# Fitting a minibinder to the strands of a cupin

This site on a cupin domain-containing protein from Bacteroidota poses a mixed chemical problem: its strands present hydrophobic side chains beside acidic ones, along a backbone that needs hydrogen-bond partners.

Target: MSDVIFEPKARNSWHSHPGGQILIATAGKGYYQEKGKPIQVLNPGDVVAIPADVVHWHGANSDSGFTHIAINTKVHLGATQWYAPVTEEEYNHK

Starting minibinder: SRVYRRDFSDPRNRREFQRLIAALEALPGPLTKNKRVVADFVKFMNKLRKNGYLREVNDPDDQ

This is the structural model for those sequences.
Amino acid sequence: MSDVIFEPKARNSWHSHPGGQILIATAGKGYYQEKGKPIQVLNPGDVVAIPADVVHWHGANSDSGFTHIAINTKVHLGATQWYAPVTEEEYNHK
Amino acid sequence: SRVYRRDFSDPRNRREFQRLIAALEALPGPLTKNKRVVADFVKFMNKLRKNGYLREVNDPDDQ
Repeated sequence: MSDVIFEPKARNSWHSHPGGQILIATAGKGYYQEKGKPIQVLNPGDVVAIPADVVHWHGANSDSGFTHIAINTKVHLGATQWYAPVTEEEYNHK
Repeated sequence: SRVYRRDFSDPRNRREFQRLIAALEALPGPLTKNKRVVADFVKFMNKLRKNGYLREVNDPDDQ
């Protein structure tokens, strides 16, 4: 279990978790997007249960930071699979 | 981004964590607001931080 703090506009690359992941938004305003779906806004108190092998990203909005708890579930199924960085065009397509 | 890890070497912290995970996994859908479950997690997180079970990590890709 980790606390993750993003500075404004910061985001991770496209990735997936073979055991799934749970995100709990605690401060600021964030973005979450599954590959092929629209970006969703995360506010404090929001919970995302990310299914196994779903390709996604998360990060902070452009104006403030974002803090969330990250919980990797069933970690014995394997490590995070990393793909390409999230481009400015992808990040701004809201 | 800055990443901090929780230390679960204490078996009491591990059991409480596992209980709270089971509660979160039972929530409907990919986006939910469940104030009780989130408040329990925030309380647990604050207890770990207060007791020094939080450390910064150097791997920015660690989620």

Every structure and outcome here is computed, and none has been confirmed by experiment. Each trial alters the parent, the best design so far. Residues belong to the binder unless marked as the target's.

## The first helix and the loop after it

Trial 1. What does E25→N do in the first helix?

Prediction: It is expected to hurt. E25 only grazes target I22 and T73, and the uncharged replacement leaves the binder without a reliable placement. Such faint contacts do not explain the loss.

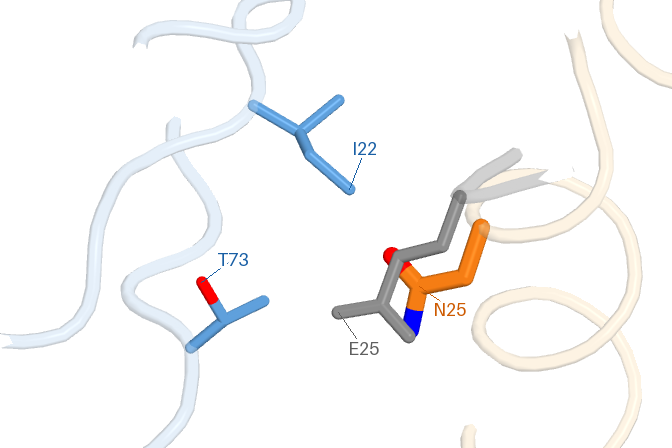
E25→N near target I22 and T73, with the old side chain gray, the new one orange and target residues blue. These views use one predicted model apiece and draw its polar contacts as dashes; the text goes by what most predictions agree on, which may be fewer bonds.

Trial 2. What about F17→H and I21→V in that helix, with N34→S in the second strand?

Prediction: The modelled interaction gets much stronger, and this becomes the parent. F17 lay against target M1 and I71; H17 keeps the methionine contact, while the shorter V21 eases away from target I71. S34 brushes target G45, and the tail gains hydrogen bonds to target S2 and Q21. Smaller side chains may let the binder settle better, but no single change can be credited.

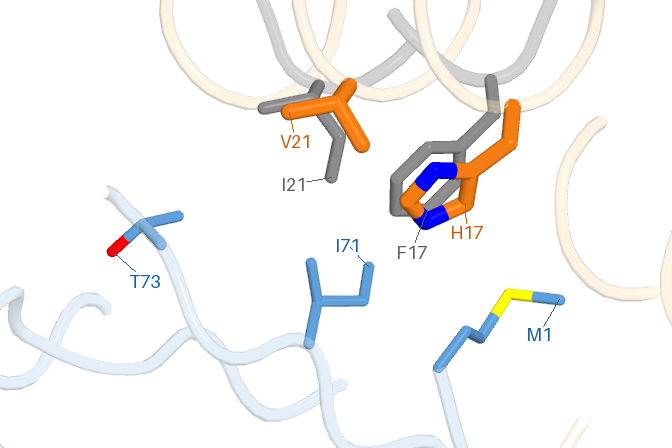
F17→H and I21→V with target M1, I71 and T73.

Trial 3. How does the loop respond to P30→F?

Prediction: Binding is predicted to be severely impaired. P30 shares a backbone hydrogen bond with target A49, whereas the variant cannot be placed with confidence, leaving the cause uncertain.

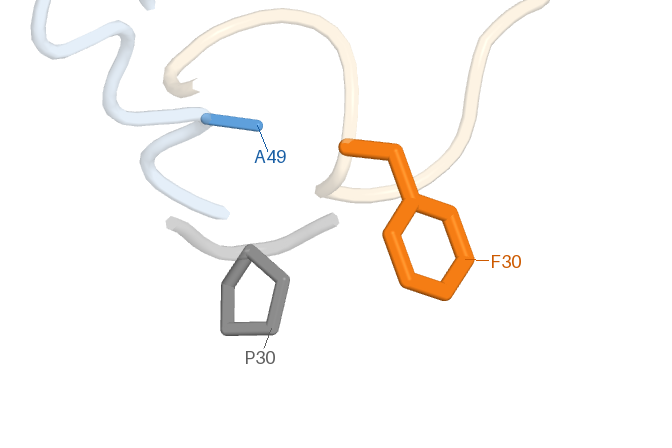
P30→F, overlaid on the parent's pose, beside target A49.

## The strands and their neighbours

Trial 4. What follows from V3→I and R5→Y in the first strand, plus L24→A in the first helix?

Prediction: Modelled binding is about unchanged, so the parent stays. The binder shifts: I3 leaves target V4 for target F6, R11 and N12, and Y5 takes its place. R2 pairs with target E7 instead of target I5, while A24 keeps only target I22. New contacts appear to offset those lost.

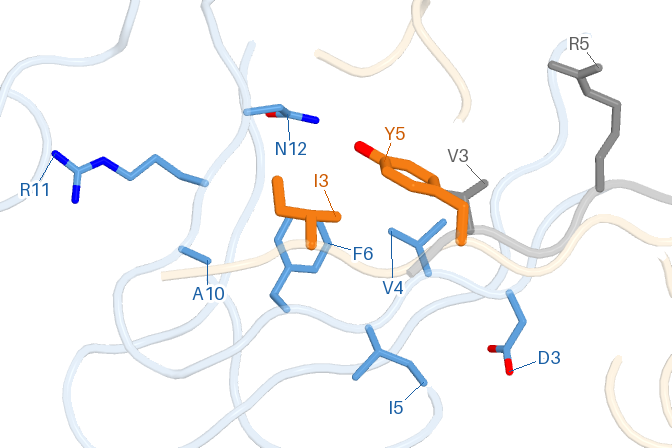
V3→I and R5→Y near target V4, F6, R11 and N12, with the parent overlaid on the new pose.

Trial 5. What does R6→A do in the first strand?

Prediction: It is predicted to improve binding and is carried forward. Alanine preserves both the backbone hydrogen bond and the packing with target M1, which F8 now also contacts. Removing the long, charged side chain may make room around that methionine.

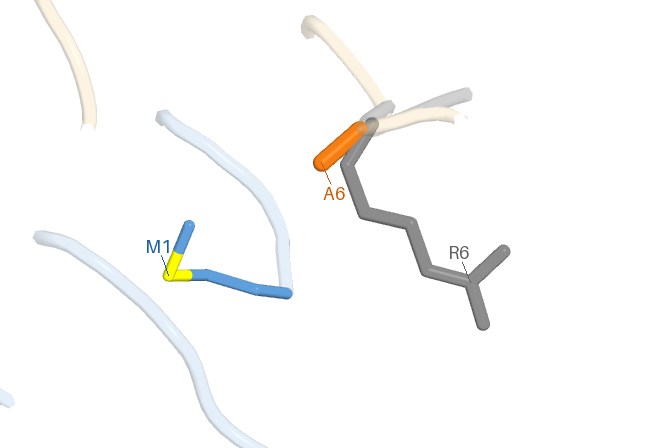
R6→A beside target M1.

Trial 6. How do R2→V in the first strand and the helical changes E25→K and L48→A fare?

Prediction: The modelled interaction gets far weaker. R2 paired with the backbone of target I5, E25 skimmed target I22 and T73, and L48 skimmed target M1. No dependable arrangement emerges for the variant, so the charge reversal cannot be separated from the other changes.

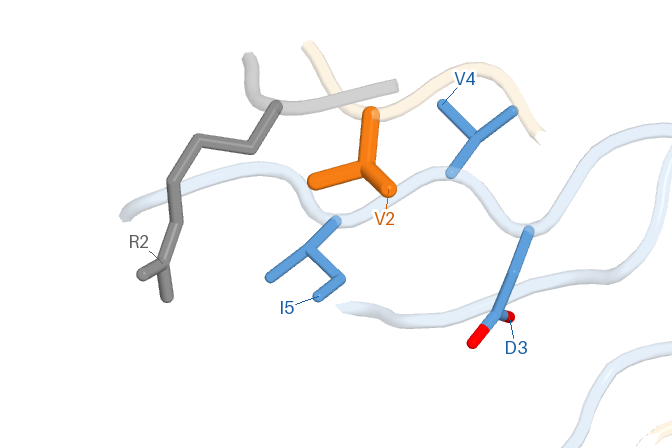
R2→V, overlaid on the parent's pose, with target D3, V4 and I5.

Trial 7. What happens with L31→A and T32→V in the second strand and K43→R in the second helix?

Prediction: Together they are expected to hurt. Position 31 loses light contacts around target L42 and V48, and position 32 loses its backbone bond to target V47. Position 43 has no lasting contact either way. Valine has the same backbone groups as threonine, so the lost bond suggests a displaced strand.

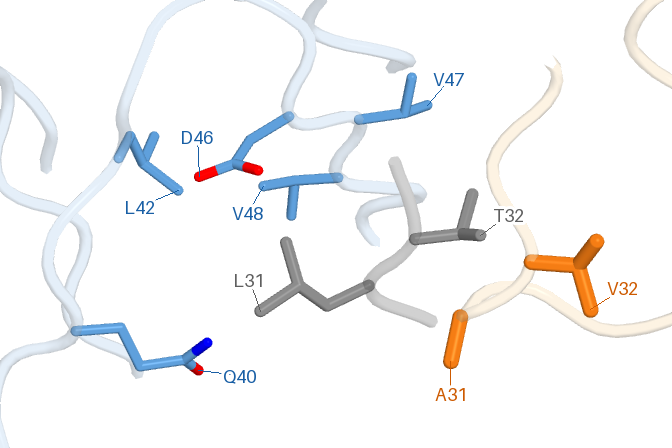
L31→A and T32→V with target Q40, L42, D46, V47 and V48.

Trial 8. What comes of S1→T and D61→V near the chain ends, with E25→L?

Prediction: Expected binding holds level, and the parent stays. T1 remains against target F6 and adds a backbone hydrogen bond to target E7, while L25 settles against target I22. V61 gives up hydrogen bonds to target N72 and W82, perhaps cancelling those gains.

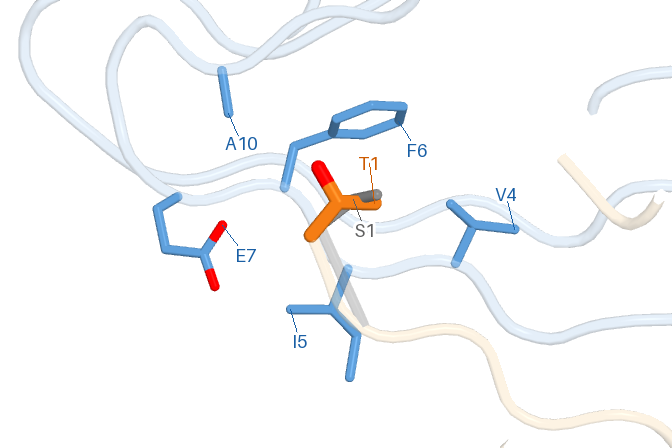
S1→T near target F6 and E7.

## The helical face

Trial 9. What does L24→A do alone?

Prediction: The modelled interaction gets stronger, and A24 joins the parent. Leucine reached target I22, I24 and V47; alanine reaches only the first, while L31 gains packing with target D46. Less bulk may let the second strand seat better. Trial 4 included this change without benefit, but with other changes and a different parent.

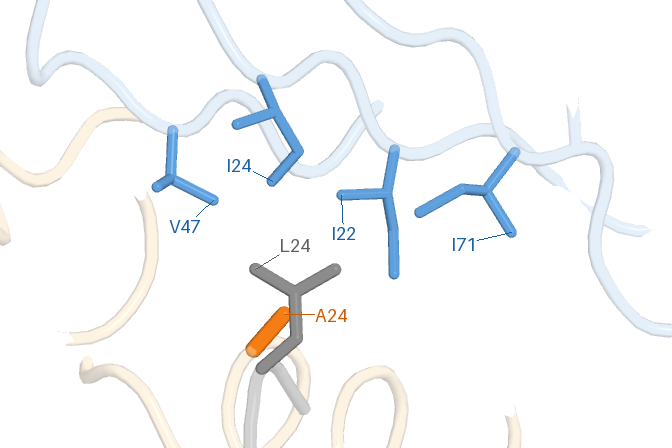
L24→A among target I22, I24, V47 and I71.

Trial 10. How does the second helix take V42→W?

Prediction: Computed binding hardly moves, so V42 stays. Both side chains rest against target T26, and the large ring finds no additional partner.

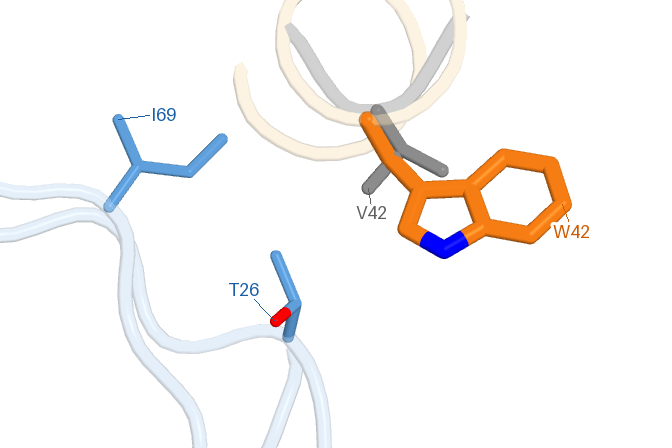
V42→W with target T26 and I69.

Trial 11. What about M45→K in that helix, with R2→K and S34→N in the strands?

Prediction: They are expected neither to help nor to hurt, and are not kept. K45 loses methionine's contact with target M1 but stays against target I69 and forms a salt bridge to target D3, possibly an even trade. Positions 2 and 34 retain their backbone bonds to target I5 and G45.

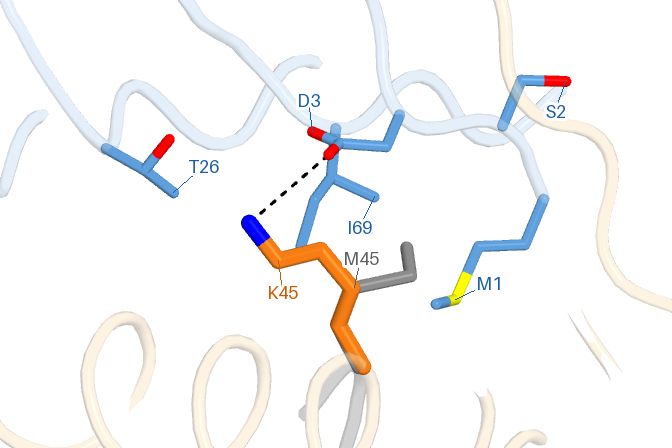
M45→K near target M1, D3 and I69.

## The tail, strands and surrounding contacts

Trial 12. What results from H17→I in the first helix, T32→Y in the second strand and D61→S in the tail?

Prediction: The modelled interaction is much the same, leaving the parent in place. I17 keeps target M1 but loses target I71. Y32 preserves the backbone bond to target V47, and S61, small and polar like aspartate, still bonds to target N72 and W82.

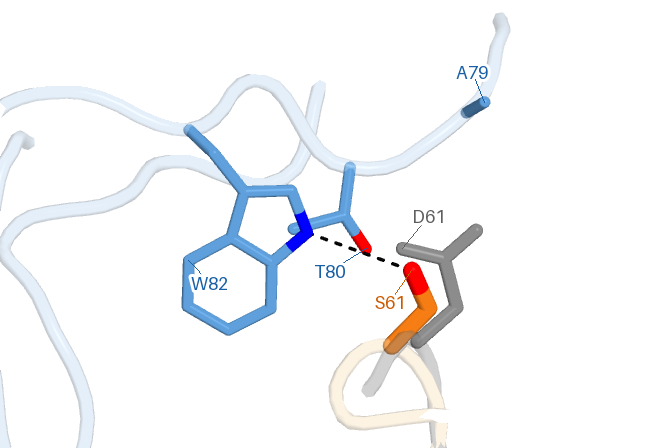
D61→S with target A79, T80 and W82.

Trial 13. How do the strands respond to A6→M, K33→H and S34→Q?

Prediction: The combination is predicted to impair binding. H33, shorter and mostly uncharged, loses lysine's salt bridge to target D46 and hydrogen bond to target P44. Q34 trades the backbone bond with target G45 for contact with target V47. M6 still holds target M1, but F8 no longer does. Any of these losses could contribute.

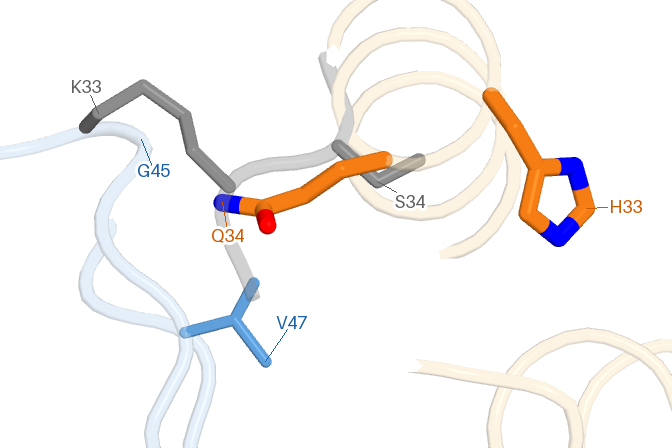
K33→H and S34→Q near target G45 and V47, with the parent overlaid on the new pose.

Trial 14. What does D62→N do in the tail?

Prediction: Expected binding is essentially unaltered, and D62 stays. The neutral amide loses aspartate's hydrogen bonds to target S2, and nearby contacts with target W82 rearrange. Those bonds therefore seem dispensable.

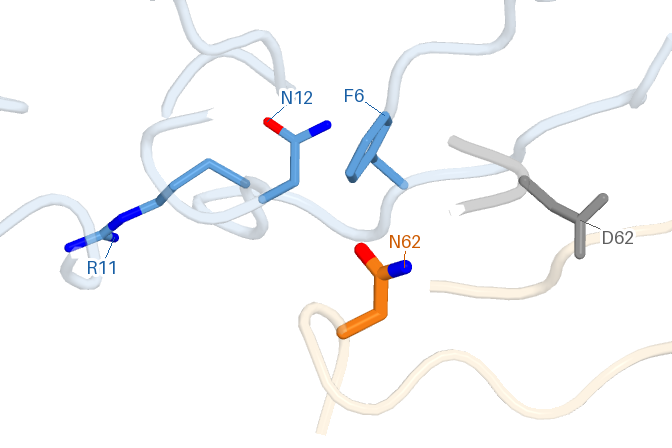
D62→N with target F6, R11 and N12, the parent overlaid on the new pose.

Trial 15. What happens with R2→K and A6→R in the first strand and H17→F in the first helix?

Prediction: They are expected to hurt greatly. K2, Y4 and R6 lose their backbone bonds to target I5, D3 and M1, although F17 contacts target M1 and I71 just as histidine did. Since K2 is tolerated in trial 11, crowding by R6 and F17 is a plausible but unisolated cause.

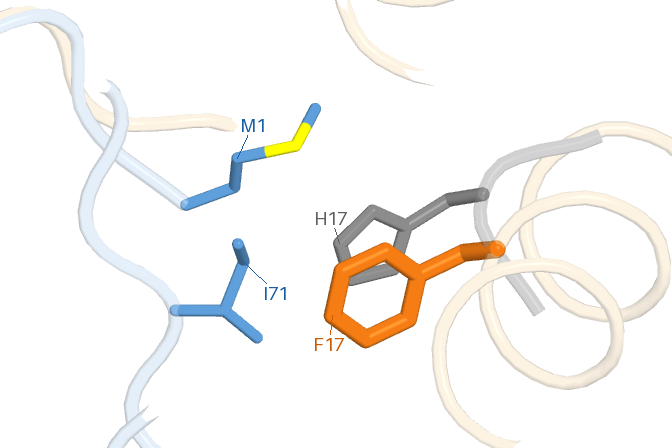
H17→F with target M1 and I71.

Trial 16. What about P30→W in the loop, with the helical changes H17→E and V42→H?

Prediction: Modelled binding stays comparable, and the parent is retained. W30 keeps the backbone bond to target A49 and adds packing against target Y32, Q40 and V48. E17 holds target M1 but loses target I71, while H42 still meets target T26. Bulk alone thus seems unlikely to explain the P30→F result.

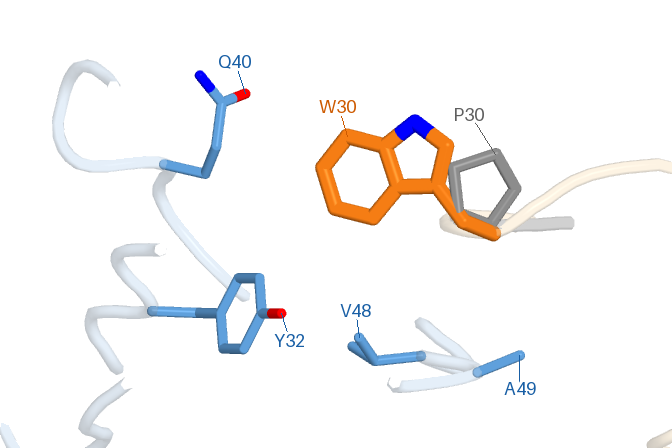
P30→W with target Y32, Q40, V48 and A49.

## The whole interface

The best design carries R6→A, F17→H, I21→V, L24→A and N34→S, and is predicted to bind far better than the start.

Its sequence: SRVYRADFSDPRNRREHQRLVAAAEALPGPLTKSKRVVADFVKFMNKLRKNGYLREVNDPDDQ

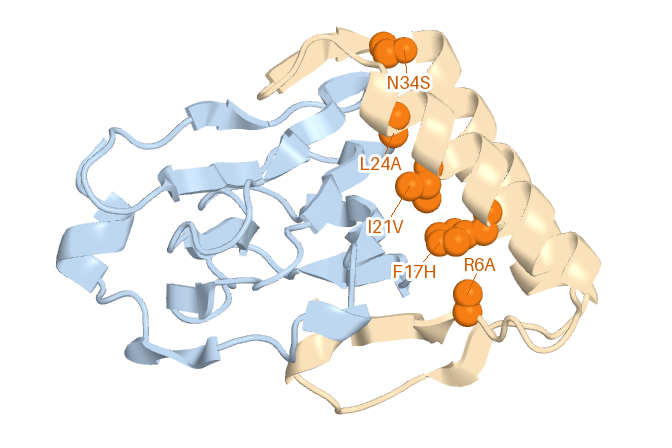
The final complex, target pale blue and binder pale orange, with side chains that differ from the start as orange spheres.

The predictions favor backbone pairing along two stretches: binder positions 2, 4 and 6 with target I5, D3 and M1, and positions 30, 32 and 34 with target A49, V47 and G45. Several side chains can vary here, provided the pairing survives. Positively charged K33 and R49 complement target D46 and D3.

They also favor hydrophobic cover without excess bulk. F8, F41, F44 and M45 surround target M1, while V38 and F41 cover target I24. Alanine at positions 6 and 24 has the clearest support; H17, V21 and S34 help as a group, and positions 17 and 42 and the tail tolerate variety.

The predictions argue against arginine at 6, leucine at 24, asparagine at 25 and phenylalanine at 30, and against combinations that unpair either strand without replacing its contacts.